# Fitting an antibody Fv to Q0ATU2

The target is the protein with UniProt accession Q0ATU2, or a domain of it: MLDKKARIRTSREYRNVFEKGKRLSGRFLIIYYVENALDNNRFGFITNKKIGMAVIRNRIKRQLRAIVREYQGQVKNKHDIVLVARAGIGKSSFEGMEKDYIAIMKKAGLFARNANKID

The starting Fv, with heavy and light chains each numbered sequentially: VH: QVQLVQSGAEVKKPGASVKVSCKASGYTFTSYDINWVRQATGQGLEWMGWMNPYSGNTGYAQKFQGRVTMTRNTSISTAYMELSSLRSEDTAVYYCARDLSYYETSYFDYWGQGTTVTVSS VL: QSVLTQPPSVSAAPGQKVTISCSGSSSNIGDNYVSWYQQLPGTAPKLLIYDNDERPSGIPDRFSGSKSGTSATLGITGLQTGDEADYYCGTWDSSLSAEYVFGGGTKLTVL

Predicted structure:
Amino acid sequence: MLDKKARIRTSREYRNVFEKGKRLSGRFLIIYYVENALDNNRFGFITNKKIGMAVIRNRIKRQLRAIVREYQGQVKNKHDIVLVARAGIGKSSFEGMEKDYIAIMKKAGLFARNANKID
Amino acid sequence: QVQLVQSGAEVKKPGASVKVSCKASGYTFTSYDINWVRQATGQGLEWMGWMNPYSGNTGYAQKFQGRVTMTRNTSISTAYMELSSLRSEDTAVYYCARDLSYYETSYFDYWGQGTTVTVSS
Amino acid sequence: QSVLTQPPSVSAAPGQKVTISCSGSSSNIGDNYVSWYQQLPGTAPKLLIYDNDERPSGIPDRFSGSKSGTSATLGITGLQTGDEADYYCGTWDSSLSAEYVFGGGTKLTVL
Repeated sequence: MLDKKARIRTSREYRNVFEKGKRLSGRFLIIYYVENALDNNRFGFITNKKIGMAVIRNRIKRQLRAIVREYQGQVKNKHDIVLVARAGIGKSSFEGMEKDYIAIMKKAGLFARNANKID
Repeated sequence: QVQLVQSGAEVKKPGASVKVSCKASGYTFTSYDINWVRQATGQGLEWMGWMNPYSGNTGYAQKFQGRVTMTRNTSISTAYMELSSLRSEDTAVYYCARDLSYYETSYFDYWGQGTTVTVSS
Repeated sequence: QSVLTQPPSVSAAPGQKVTISCSGSSSNIGDNYVSWYQQLPGTAPKLLIYDNDERPSGIPDRFSGSKSGTSATLGITGLQTGDEADYYCGTWDSSLSAEYVFGGGTKLTVL
């Protein structure tokens, strides 16, 4: 579970990322990201209400949070990062979402090169 | 400049169908959903459904399920709404409106000019 | 009957302030961002407020929005005759098949 300090919590914080940040699209996800003035990263998660019922959206959010938690130690600090679920994500597997996240984060240059797991 | 331009007014008899078009310009058509909203004379706004131009997926209001079909042709950046089994109470102005496909907040930032559909015998 | 309840009409003099309420439930206003739309006579609706309290470019700051619990409020100060319009709140509702809902609308008259 992500620490409270590692969460984007207000609509204004989300809007700053959308307005000021860069955007990259993957198969199941879109990320928006921008440098912040903190010493840490913050993550936000958005599922489109049009995907369907709340139970499906909550499952997707839980899966995305688990993925982000697994790799958060490899992410360069001082970034606000919002993951947006694309239409059709409900048909993806956990492994499919995970691969998509890794690919997007690499394209964005957000993984630290020398951050091996021994840190 | 973002623009949504709709097809012209229609007069139909009860039991017929109507298909309204909405041509988009000034933005990437497949990056935003198209919603359809109608308004009978002197009445409020009534949401009918959304259509994702990238995937073709739709979500219809329960009231219109079974009577409405929302489609698109991405090569000409055009969305369509077809309403079948028309009744006199379907007489309204029909609007297309754009929202952000991948954003949880839903707001319609640009609207078409509206298409008047009159259903009378 | 509208899921979101608005007063049918409000009025005030030029230069004055008016508020328009929008009452809903936890499954709509409580859980979701609220938007407001202005519809001038004979025209399509126009986005006035989004995400509870944000203004799109070109909307003057005399228009404001807020949300508390299951209610939202549109505030208009410095009323002008050009503000005569119908005003609608709108939001997503999760209690049904994930439908978007509008309030019944409020007719503003500037006297």

All structures and outcomes here are computed rather than measured, and come from scoring the interfaces of modelled complexes.

## The light-chain loops and CDR-H3

What do light E54K in CDR-L2 and light S94Y in CDR-L3 do for the starting design?

Result: The mutant is just as poor by the score. Neither it nor the starting design can be placed reliably on the target, so there are no contacts to interpret. The starting design remains the parent, the best design so far.

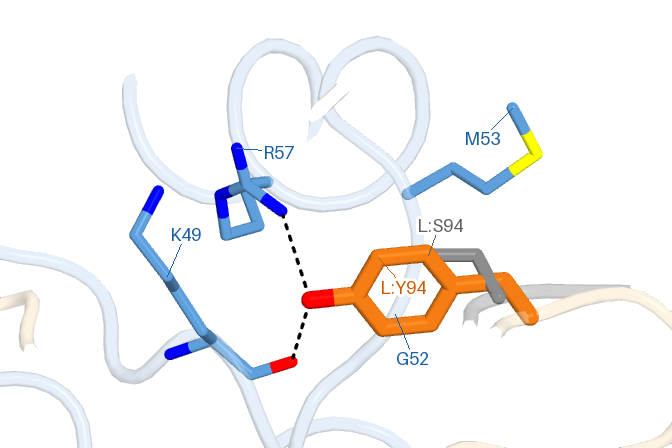
Light S94Y with target K49, G52, M53 and R57, the old binder laid onto the new pose (old side chain gray, new orange, target residues blue). Only one of the repeated predictions is pictured each time, with dashes for its possible hydrogen bonds; the description keeps to bonds found in a majority of the models.

What if light E54K is paired with heavy S101F in CDR-H3?

Result: The score is again no better. The Fv still has no dependable binding mode, and the parent stays.

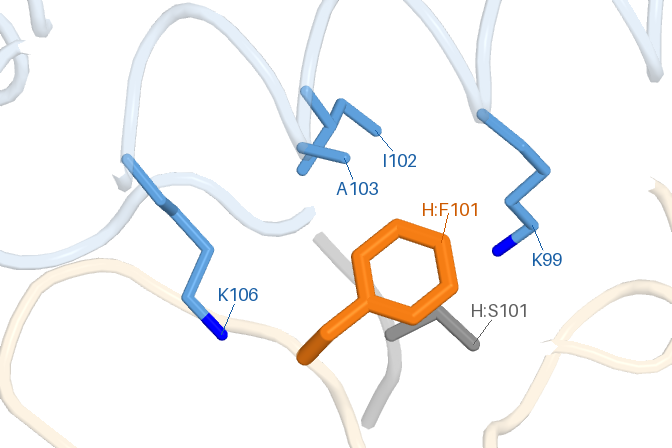
Heavy S101F with target K99, I102, A103 and K106, the old binder overlaid on the new pose.

## CDR-H1 and the other loops

What happens with heavy S31G alone, in CDR-H1?

Result: This mutant is far superior by the score and becomes the parent. The Fv now takes a defined position, with the backbone of heavy G31 hydrogen-bonded to target strand residues R23 and S25. Glycine has no side chain and allows unusual backbone angles, which may let the loop approach the strand more closely than serine does.

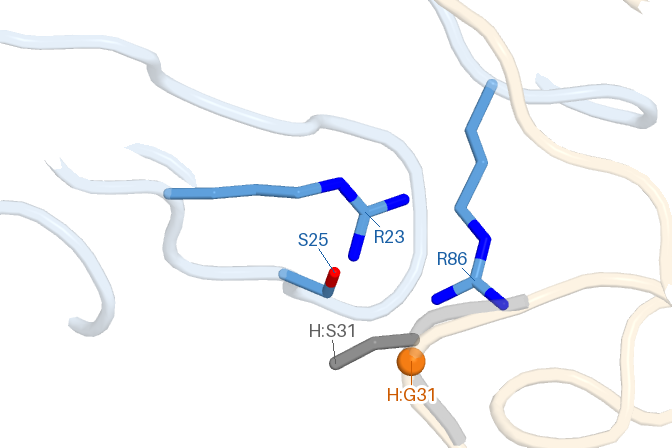
Heavy S31G with target R23, S25 and R86, the old binder overlaid on the new pose.

How does this parent respond to heavy N57E in CDR-H2, heavy L100Y in CDR-H3 and light E54K?

Result: The combination is predicted to destabilize the complex greatly and is dropped. In the parent, heavy N57 rests against target G88, heavy L100 grazes target R23 and Y32, and light E54 has no lasting contact. The mutant's placement is too uncertain to show which replacement is responsible.

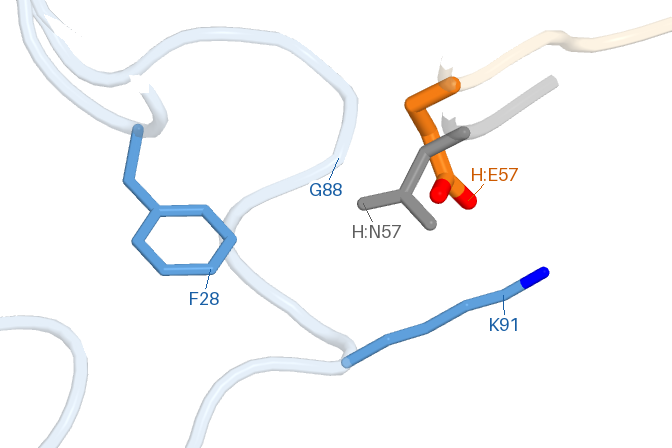
Heavy N57E with target F28, G88 and K91.

What follows from heavy G31S, light E54K and light A98D in CDR-L3?

Result: The mutant is far inferior by the score, so the parent stands. The defined binding mode disappears. Restoring serine plausibly disrupts the backbone bonds to target R23 and S25, but light A98, which lies against target K50, changes too.

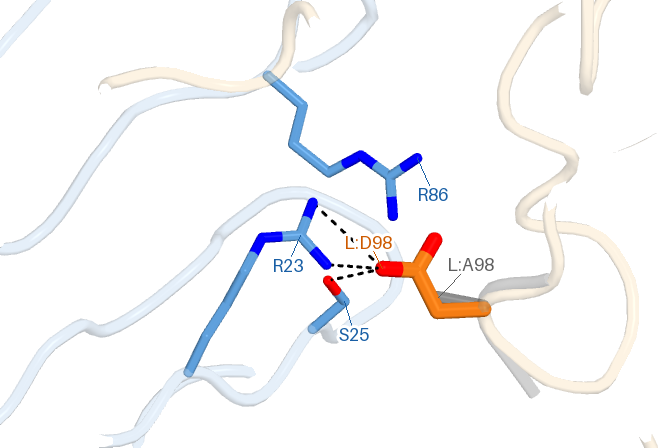
Light A98D with target R23, S25 and R86, the old binder overlaid on the new pose.

And if heavy G31S and light E54K come with heavy T105Y in CDR-H3?

Result: A large destabilization is again predicted, and nothing is kept. Heavy T105 only brushes target N48 in the parent, and the mutant cannot be placed with confidence. Both mutants that restore heavy S31 lose their footing, consistent with a need for glycine there.

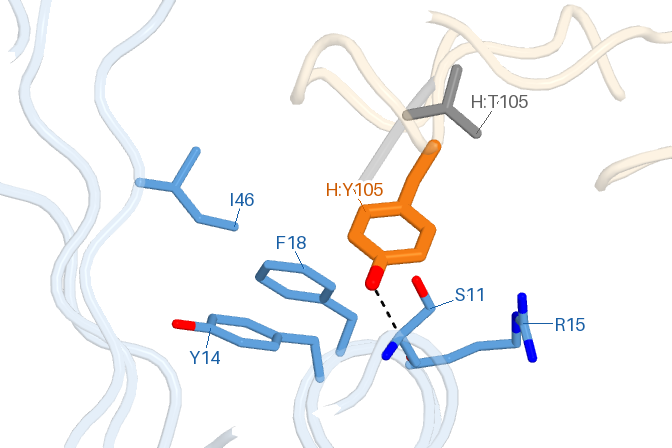
Heavy T105Y with target S11, Y14, R15, F18 and I46, the old binder overlaid on the new pose.

## CDR-H2, CDR-H3 and the target's lysines

What comes of heavy N57Y, L100Y and E104Q together with light E54K?

Result: The set is predicted to stabilize the complex, and all four replacements enter the parent. Heavy Y57 lies against target F28, G88 and K91, where asparagine reaches only G88. In CDR-H3, heavy Q104 settles against target I46, which glutamate merely grazes. Nearby, heavy Y102 gains contact with target helix residues R15 and E19, including a hydrogen bond to E19.

Heavy Y100 still only skims target R23 and Y32, and light K54 puts a positive charge near target R15, normally a liability. Hydrogen bonds from heavy N52, T58 and S101 to target R86, K91 and K50, respectively, are lost. The broader packing probably outweighs these costs, though no single replacement can take the credit.

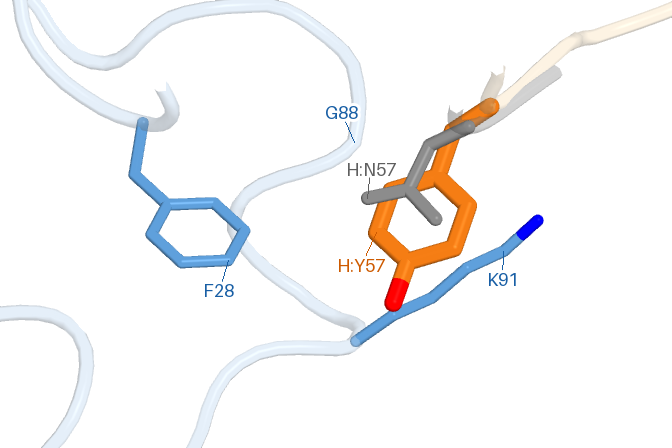
Heavy N57Y with target F28, G88 and K91.

What is the effect of heavy Q104E with light E99G in CDR-L3?

Result: The score is about the same, and the parent is retained. Heavy E104 has only glancing contact with target I46 and N48, while light position 99 has no steady partner either way. Heavy N52 regains its bond to target R86, perhaps offsetting the looser packing as heavy Y57 leaves target F28.

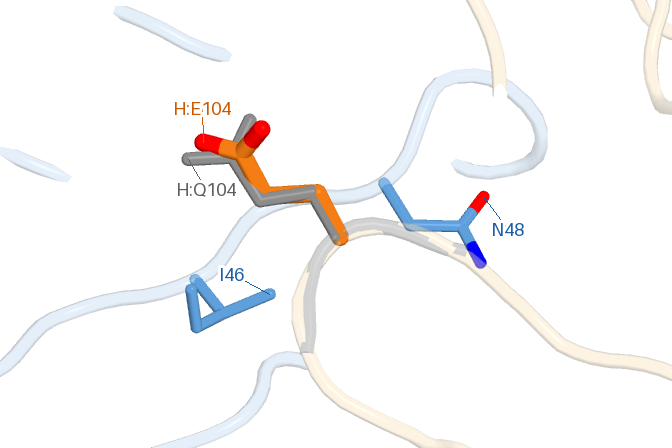
Heavy Q104E with target I46 and N48.

How does heavy Q104E fare alongside light D31T in CDR-L1?

Result: Predicted stability hardly changes, so neither is kept. Light T31 trades the salt bridge with target K49 for backbone and side-chain hydrogen bonds to it, suggesting that a neutral polar residue can serve here. Heavy E104 again loosens from target I46, heavy N52 bonds to target R86, and heavy D33 loses its salt bridge with target K50.

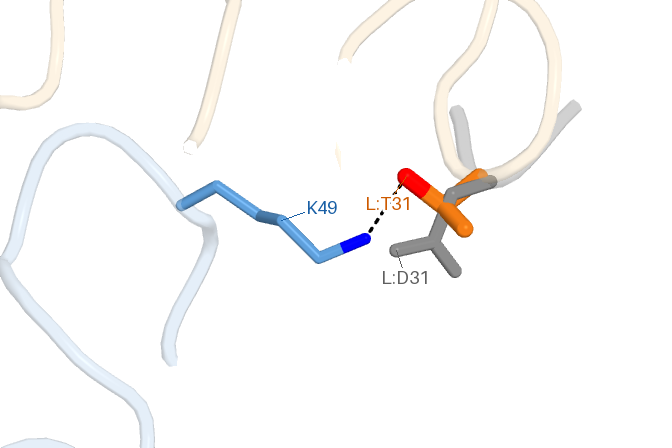
Light D31T with target K49.

What about heavy Q104E with heavy S106G, also in CDR-H3?

Result: This pair is far inferior by the score and is discarded. Glycine removes the hydroxyl that bonds to target K50. Heavy E104 loses target I46 altogether, and heavy Y102 lets go of target R15 and E19. Since heavy Q104E is tolerated in the previous two mutants, suspicion falls on heavy S106G, which may make the loop too flexible.

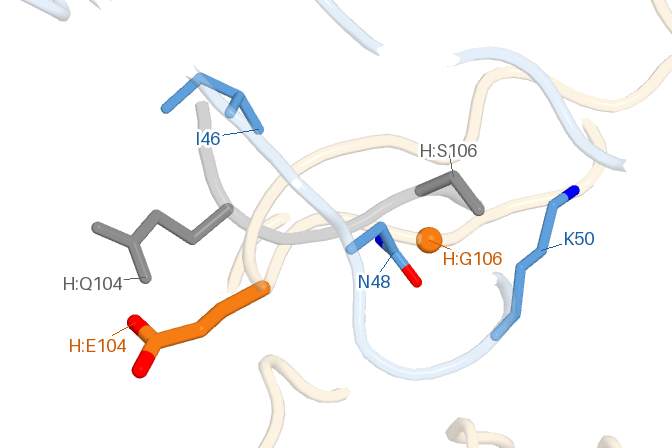
Heavy Q104E and S106G with target I46, N48 and K50.

Where do heavy Y57E and light N32S, in CDR-L1, leave the design?

Result: The mutant is roughly level with the parent, which stays. Heavy E57 gives up target F28 but still meets G88 and K91, forming a salt bridge with the lysine. Charge pairing may compensate for the lost aromatic contact. Light S32 touches target K49 more faintly than asparagine does.

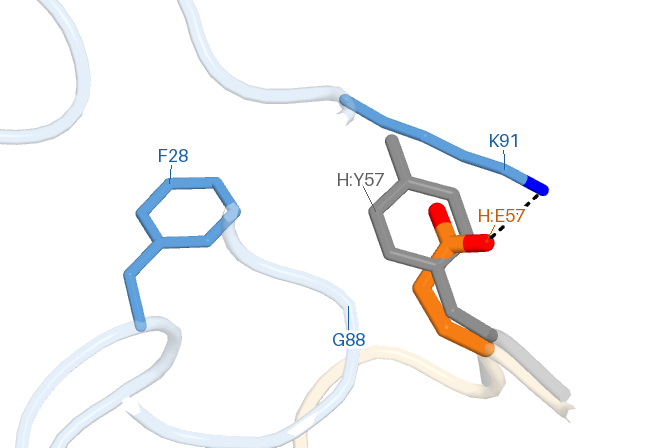
Heavy Y57E with target F28, G88 and K91.

What happens when heavy S101D and Q104E join light N32S and D53N?

Result: The mutant is superior by the score, and all four replacements are carried forward. Heavy D101 keeps serine's backbone bond to target Y32, and adds packing against target I30 and V84, a hydrogen bond to target N48 and a salt bridge with target K50. That lysine loses its bridge to heavy D33. Heavy W50 gains contact with target G88, and heavy T58 and T105 make backbone bonds to target K91 and N48, respectively.

Heavy E104 just brushes target I46 and N48, light S32 keeps the contact with target K49, and light N53 in CDR-L2 has no steady partner. An aspartate suited to this positively charged site is the likeliest explanation, although it is not tested alone.

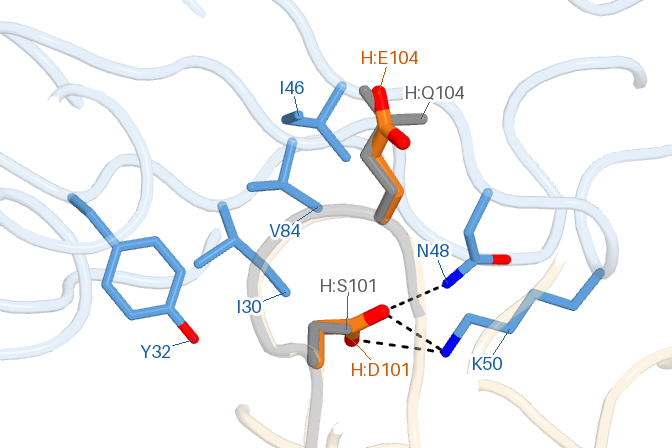
Heavy S101D and Q104E with target I30, Y32, I46, N48, K50 and V84.

## CDR-H2 and the light chain around target K49

How does this parent take heavy Y57E with light L96P in CDR-L3?

Result: Little change in stability is predicted, and the parent remains. Heavy E57 again exchanges target F28 for a salt bridge with target K91. Light P96 grazes target M53, whereas leucine has no regular contact. Hydrogen bonds to target K49 and K50 appear as others to target S25, N48 and K91 vanish, apparently an even trade.

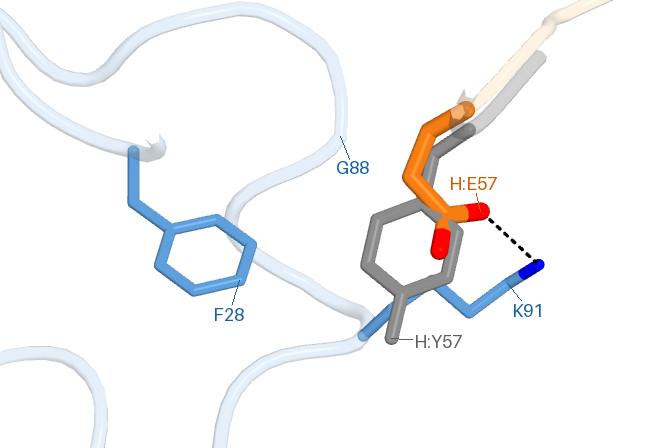
Heavy Y57E beside target F28, G88 and K91.

What does light S27D, in CDR-L1, do on its own?

Result: It is about neutral by the score and is not adopted. Light D27 gains a backbone bond to target K49, where serine has no steady contact, but forms no salt bridge. Heavy Y32 and S106 gain hydrogen bonds to the target while heavy T58 and D101 lose them, so the changes may cancel.

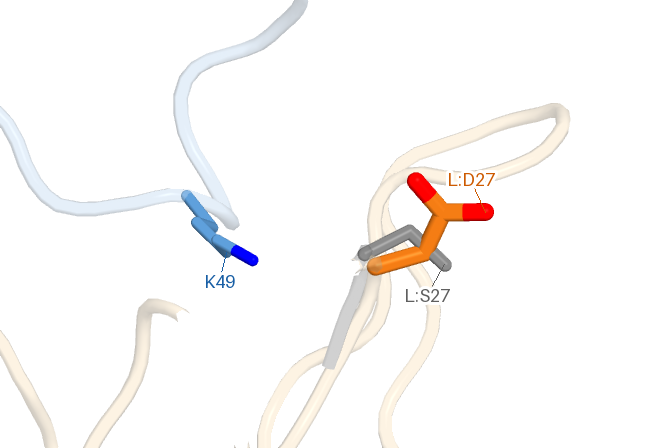
Light S27D with target K49.

What if light S27W is combined with heavy W50L in CDR-H2?

Result: The complex is predicted to be about as stable as before, and the parent is kept. Light W27 also makes a backbone bond to target K49, so that bond seems not to require an acidic side chain. Heavy L50 leans on target K50 instead of A87 and G88. Heavy Y57 shifts from target F28 to A87, heavy D33 regains target K50, and heavy G31 loses its bond to target S25.

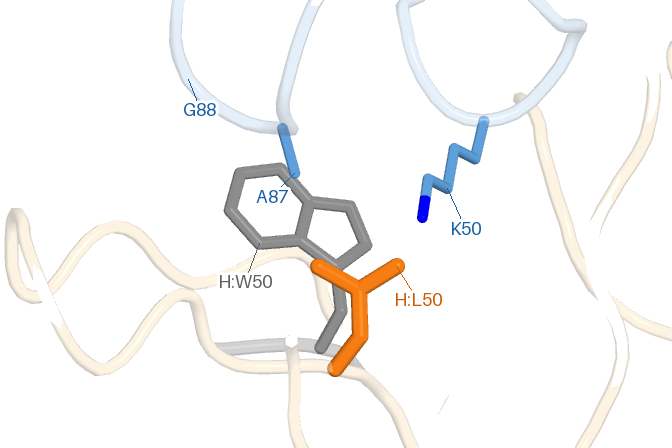
Heavy W50L with target K50, A87 and G88.

## The whole interface

The best design carries heavy S31G, N57Y, L100Y and S101D with light N32S, D53N and E54K, and heavy position 104 is back to glutamate. It is far superior to the start by the score, and its interface is predicted with confidence.

Its sequence: VH: QVQLVQSGAEVKKPGASVKVSCKASGYTFTGYDINWVRQATGQGLEWMGWMNPYSGYTGYAQKFQGRVTMTRNTSISTAYMELSSLRSEDTAVYYCARDYDYYETSYFDYWGQGTTVTVSS VL: QSVLTQPPSVSAAPGQKVTISCSGSSSNIGDSYVSWYQQLPGTAPKLLIYDNNKRPSGIPDRFSGSKSGTSATLGITGLQTGDEADYYCGTWDSSLSAEYVFGGGTKLTVL

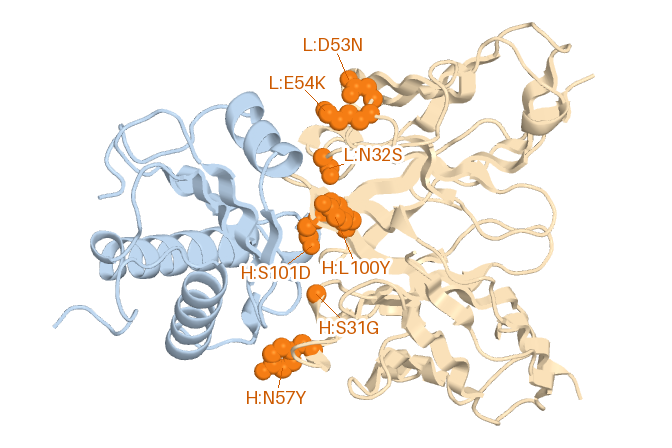
The final complex, with the target pale blue, the binder pale orange and side chains that differ from the start as orange spheres.

The predictions most clearly favor glycine at heavy 31, whose backbone meets target R23 and S25. They also favor acidic partners for this basic surface: heavy D99 and D101 for target K50, heavy D33 for target R86, light D51 for target R15, and light D31 for target K49, where threonine also serves.

Aromatic residues supply much of the modelled packing, with heavy Y102 and Y103 on the target helix around R15, and light W92 on target K49 and K50. Heavy 57 can meet target K91 with either tyrosine or, in the later parents, glutamate, and heavy 104 accepts glutamine or glutamate.

The predictions argue against serine at heavy 31 and, less certainly, glycine at heavy 106. They offer no clear reward for an extra contact at light 27.